# Side-chain changes in a minibinder against an SMI1/KNR4 family protein

The target was an SMI1/KNR4 family protein from Actinomycetes.

Target sequence: MSDAYSPIPELNLLKGFQDRSADFFSPGFELREYGKGVAWSDDEAPEFDARIISFARATVSGSSYALWRYDDDADLSALPVIFFGDEGDLYVAAHDLRDLFHELAQDDPDDIAPDRRSYIETRRAYKVWLESTFGPVPPERERGPMAEYGWRFADWLTAVGMEDAAEIVVDNLEAMGIDRP

Starting binder: RRRRPIRVYIKIRDDGSLELVASLVEGGELEVKRDDDDPRSIELVASFDDDEVEIELEYDDDELKVDVDSDDFDVKVARDDDLVEVVVRKKER

All structures and binding changes here were computational predictions, not laboratory measurements.

## Arg7Ser

Arg7, on the binder's first strand, only grazed the target's Thr59 and Phe83. With serine there, the candidate was predicted to bind far worse than the start and could not be placed reliably. Arginine's reach or charge may have mattered more than its light contacts suggested.

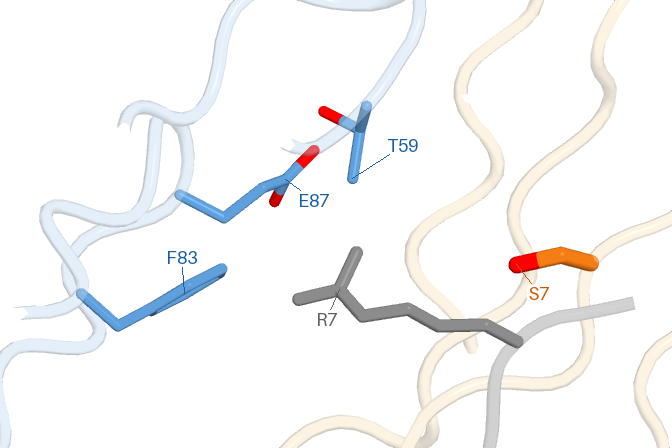
Arg7Ser near target Thr59, Phe83 and Glu87, with the old side chain gray, the new one orange and target residues blue. Here and below, any dashes link polar atoms that lie close in one sampled model; the discussion ignores those that don't recur across predictions.

## Leu30His

Leu30, on the third strand, had no lasting contact with the target. Histidine was predicted to be tolerated but no better, and was not kept. It touched the target's Asp110 and hydrogen-bonded to Asp111, though exposed polar contacts like these may do little more than replace water.

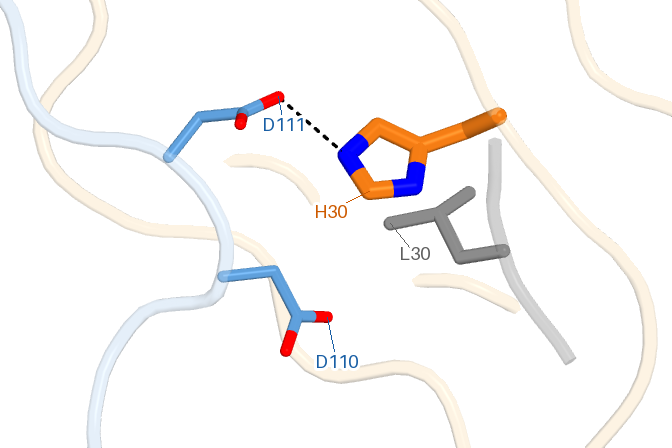
Leu30His with target Asp110 and Asp111.

## Ala78Glu

Ala78, on strand seven, lay against the target's Val60 and Ser61. Glutamate made a much poorer predicted binder, with no dependable docking position. The spot probably lacked room for a longer, charged side chain.

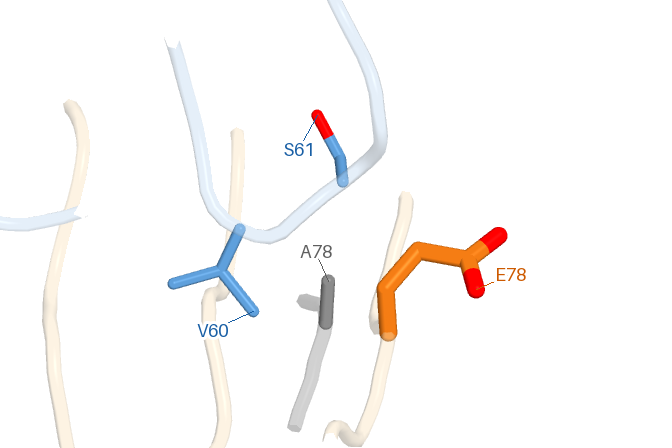
Ala78Glu with target Val60 and Ser61.

## Glu85Trp

Glu85, on strand eight, touched the target's Thr59 and Val60 and hydrogen-bonded to the backbone of Val60 and Ser61. Tryptophan was predicted to be severely damaging, leaving the complex undefined. A bulky indole presumably could not replace a carboxylate accepting hydrogen bonds from that loop.

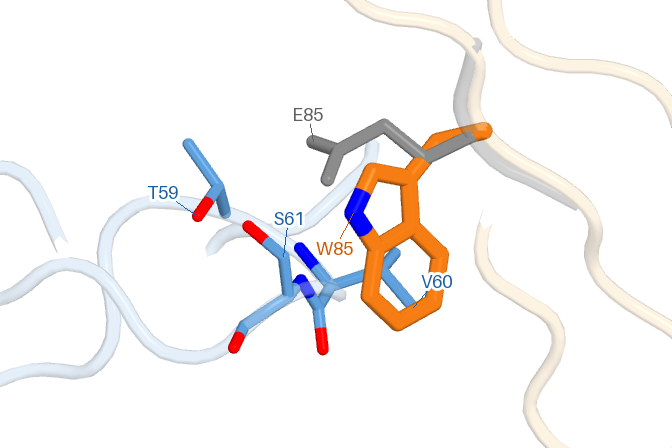
Glu85Trp overlaid on the earlier design's pose, with target Thr59, Val60 and Ser61.

## Arg4Phe

Arg4, in the binder's N-terminal loop, made no consistent target contact. The phenylalanine candidate was predicted to bind worse, and its placement was uncertain. Losing a positive charge near an acidic target might have hurt, but the contacts did not explain it.

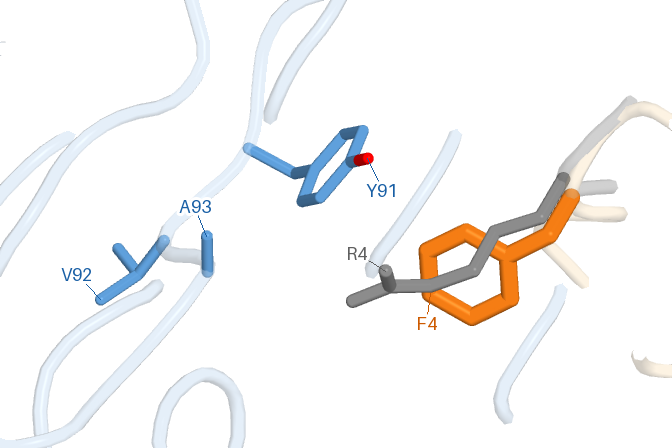
Arg4Phe overlaid on the earlier design's pose, with target Tyr91, Val92 and Ala93.

## Glu85Ala

Here alanine replaced the glutamate that held the backbone of the target's Val60 and Ser61. Predicted binding was far worse, again without a trustworthy arrangement. Since large and small replacements both failed, the lost hydrogen bonds were a likelier cause than crowding alone.

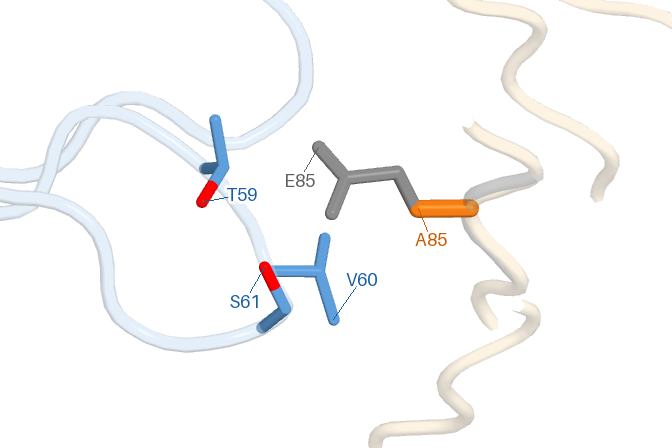
Glu85Ala overlaid on the earlier design's pose, with target Thr59, Val60 and Ser61.

## Ser23Ala

Ser23, on the second strand, brushed the target's Asp110. Alanine was predicted to be advantageous, and this candidate became the running best. Both Ala23 and the binder's Val32 now met the target's Ile112, whose hydrophobic side chain probably suited a methyl group better than a hydroxyl.

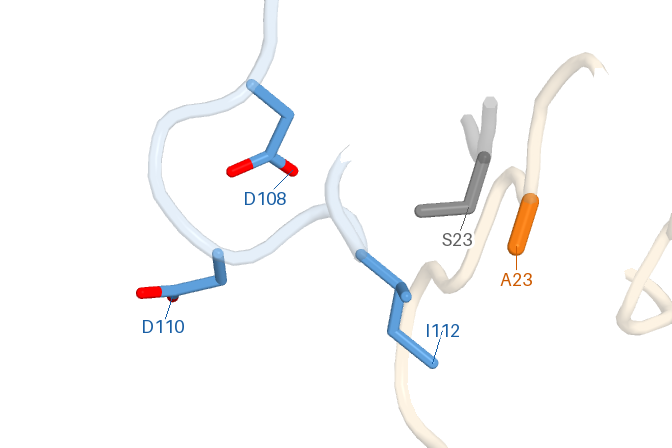
Ser23Ala with target Asp108, Asp110 and Ile112.

## Val87Ile

The binder's Val87, on strand eight, had no regular partner on the target. Isoleucine was predicted to bind better and was carried forward. It just reached the target's Ser61 and Glu87, while binder Val21 gained contact with target Phe24. The extra carbon may have improved the fit, though such faint contacts were a weak explanation.

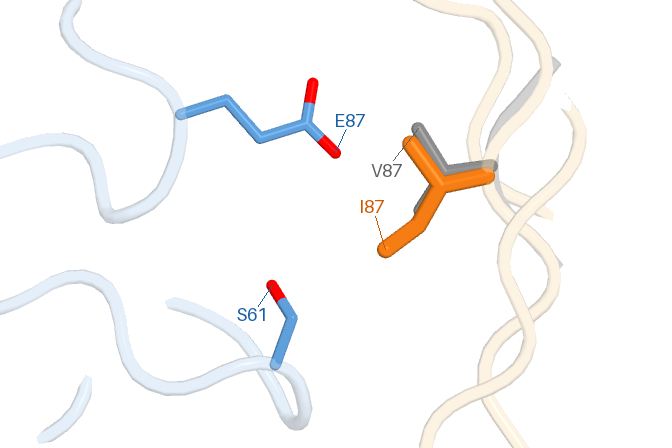
Val87Ile with target Ser61 and Glu87.

## Tyr9Phe

Tyr9, on the first strand, rested against the target's Pro27 and Val60. Removing its hydroxyl gave a far poorer predicted binder. Phenylalanine kept both contacts, but the binder shifted: its Arg4 left target Tyr91, and its Arg7 left target Thr59 and Ser61. The hydroxyl may have helped set the orientation, although no hydrogen bond from it to the target was seen.

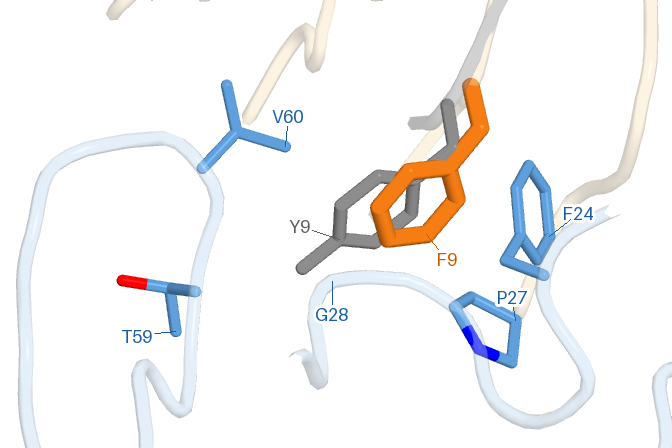
Tyr9Phe with target Phe24, Pro27, Gly28, Thr59 and Val60.

## Val25Lys/Glu92Arg

Both positions lay in binder loops, where Val25 skimmed the target's Asp108 and Asp110 and Glu92 had no stable contact. The pair was predicted to bind worse. Lys25 formed a salt bridge with target Asp111 and a backbone hydrogen bond to Asp110, while Arg92 found no partner. The binder also moved, costing Arg4 and Arg7 the same contacts as in Tyr9Phe. That shift may have outweighed the gains, but neither change could be blamed individually.

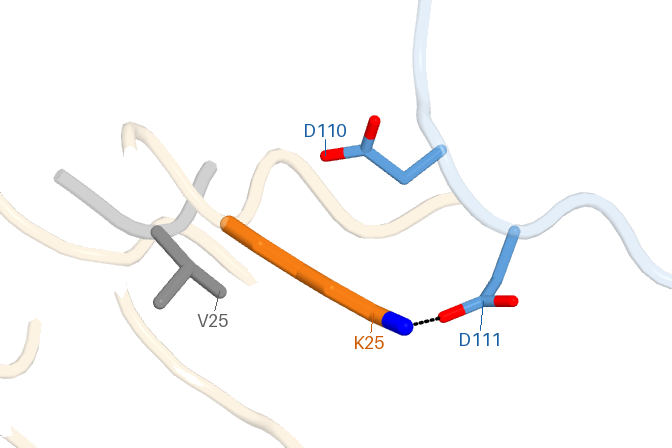
Val25Lys with target Asp110 and Asp111.

## Arg3His/Lys11Val

Arg3, in the N-terminal loop, made no persistent contact, and Lys11, on the first strand, lightly touched the target's Asp23. Together the changes gave a better predicted binder, the new running best. His3 stayed free, whereas Val11 settled against the target's Phe24 and Arg116. Swapping a positive charge for a nonpolar group beside that arginine plausibly helped, but neither change was tested alone.

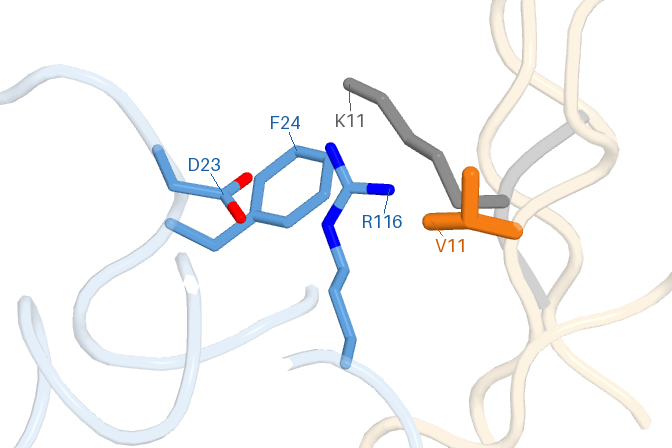
Lys11Val with target Asp23, Phe24 and Arg116.

## Glu19Ser

Glu19, on the second strand, lay along the target's Arg116 and formed a salt bridge with it. Serine was predicted to be damaging. It hydrogen-bonded to target Asp115, and new salt bridges appeared elsewhere, but binder Leu20 lost its backbone hydrogen bond with Asp115. The short serine probably held this target loop less well than glutamate.

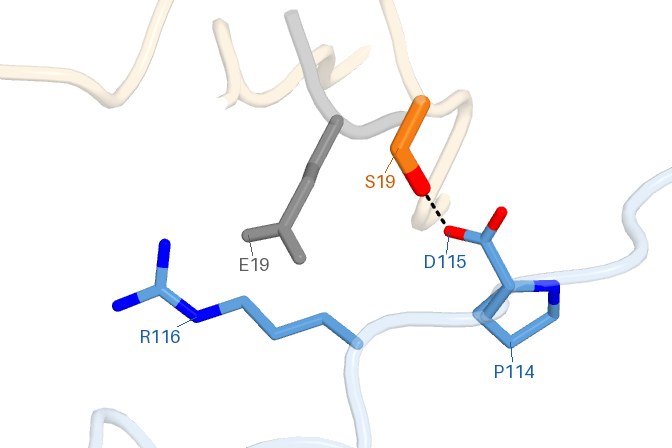
Glu19Ser with target Pro114, Asp115 and Arg116.

## Leu24Lys

The binder's Leu24, on the second strand, did not steadily touch the target. The lysine candidate was predicted to bind better and took over as the running best. Lys24 sat near the target's Arg123, a like charge, so its own contacts did not explain the gain. Adjustments elsewhere may have: binder Arg13 paired with target Asp115, and binder Glu19 traded its salt bridge for contact with target Pro114 and a hydrogen bond to the Asp115 backbone.

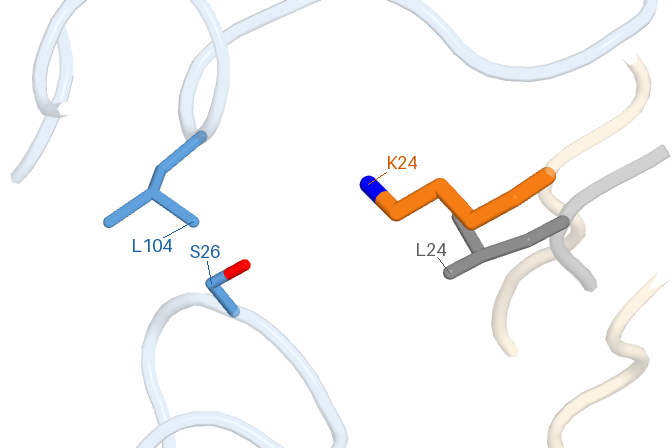
Leu24Lys with target Ser26 and Leu104.

## Tyr9Lys

This change put lysine in place of the ring lying on the target's Pro27 and Val60. It was predicted to be highly damaging. Lys9 still touched Pro27 and hydrogen-bonded to its backbone, but no longer reached Val60. Together with Tyr9Phe, this suggested that the site needed both ring and hydroxyl.

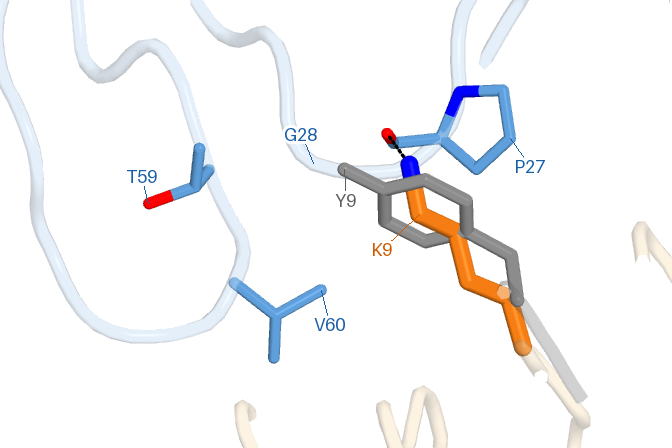
Tyr9Lys with target Pro27, Gly28, Thr59 and Val60.

## Ala22Val

Ala22, on the second strand, sat against the target's Pro27. Valine made a poorer predicted binder. It only glanced off the target's Pro27, Asp111, Ile112 and Tyr119, and although new backbone hydrogen bonds formed nearby, binder Arg7 and Arg13 lost polar contacts. Branching so close to the backbone may have disturbed the strand's seating.

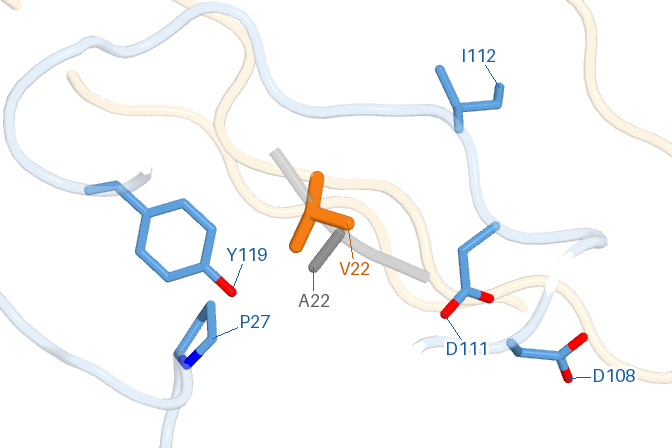
Ala22Val with target Pro27, Asp108, Asp111, Ile112 and Tyr119.

## Val21Tyr

Val21, also on the second strand, nestled among the target's Phe24, Pro114 and Tyr119. With tyrosine, the candidate was predicted to bind far worse. The ring hydrogen-bonded to target Asp23 and the Phe24 backbone, but lost Pro114, while binder Glu19 and Ala23 lost hydrogen bonds to the neighboring target loop. Tyrosine was probably too large for this hollow.

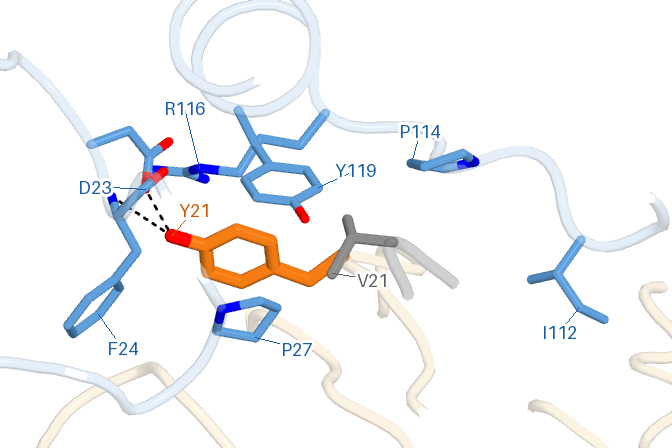
Val21Tyr with target Asp23, Phe24, Pro27, Ile112, Pro114, Arg116 and Tyr119.

## Ala22Met

Methionine replaced the alanine facing the target's Pro27. Predicted binding was about the same, and alanine stayed. Met22 kept Pro27 and reached target Asp108 and Pro109, but binder Ala23 lost its contacts with Asp108, Pro109 and Ile112. The flexible, unbranched chain apparently fitted where valine had not, with gains and losses cancelling.

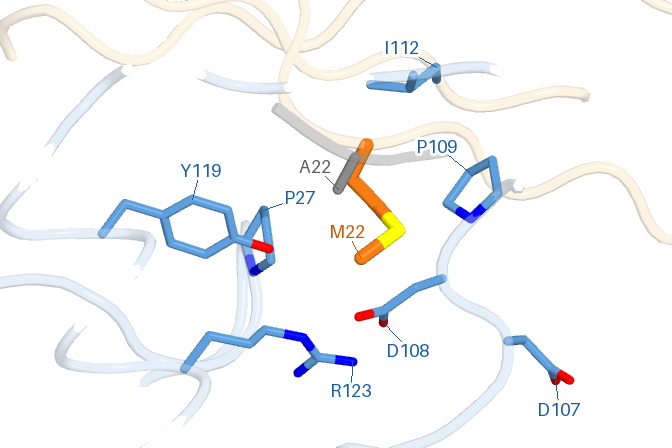
Ala22Met with target Pro27, Asp107, Asp108, Pro109, Ile112, Tyr119 and Arg123.

## The overall best and what the target favored

The best design carried Arg3His/Lys11Val/Ser23Ala/Leu24Lys/Val87Ile. It was predicted to bind far better than the start, with a confidently modelled interface.

Final binder: RRHRPIRVYIVIRDDGSLELVAAKVEGGELEVKRDDDDPRSIELVASFDDDEVEIELEYDDDELKVDVDSDDFDVKVARDDDLVEVIVRKKER

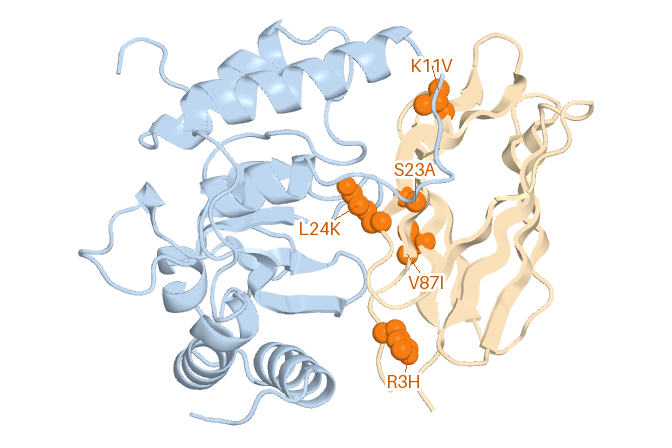
The whole final complex, with the target pale blue, the binder pale orange and the side chains that differ from the start as orange spheres.

Around the target's Thr59–Ser61 loop and Pro27, the predictions favored a precise set of binder side chains: Glu85 to hydrogen-bond with the loop backbone, a small Ala78 beside it, a long Arg7, and Tyr9 complete with its hydroxyl. Every replacement tried at these positions sharply lowered predicted binding.

Along the target's Phe24, Tyr119 and Asp108–Arg116 loop, they favored compact nonpolar residues, namely Val21, Ala23 and probably Val11, with Glu19 holding the loop and alanine or methionine at position 22. Ile87, Lys24 and Arg4 were also preferred, for less clear reasons.

The predictions argued against bulk at binder positions 21 and 78, valine's branching at 22, and giving up established contacts for new polar ones. Several candidates gained hydrogen bonds or salt bridges and were still predicted to bind worse.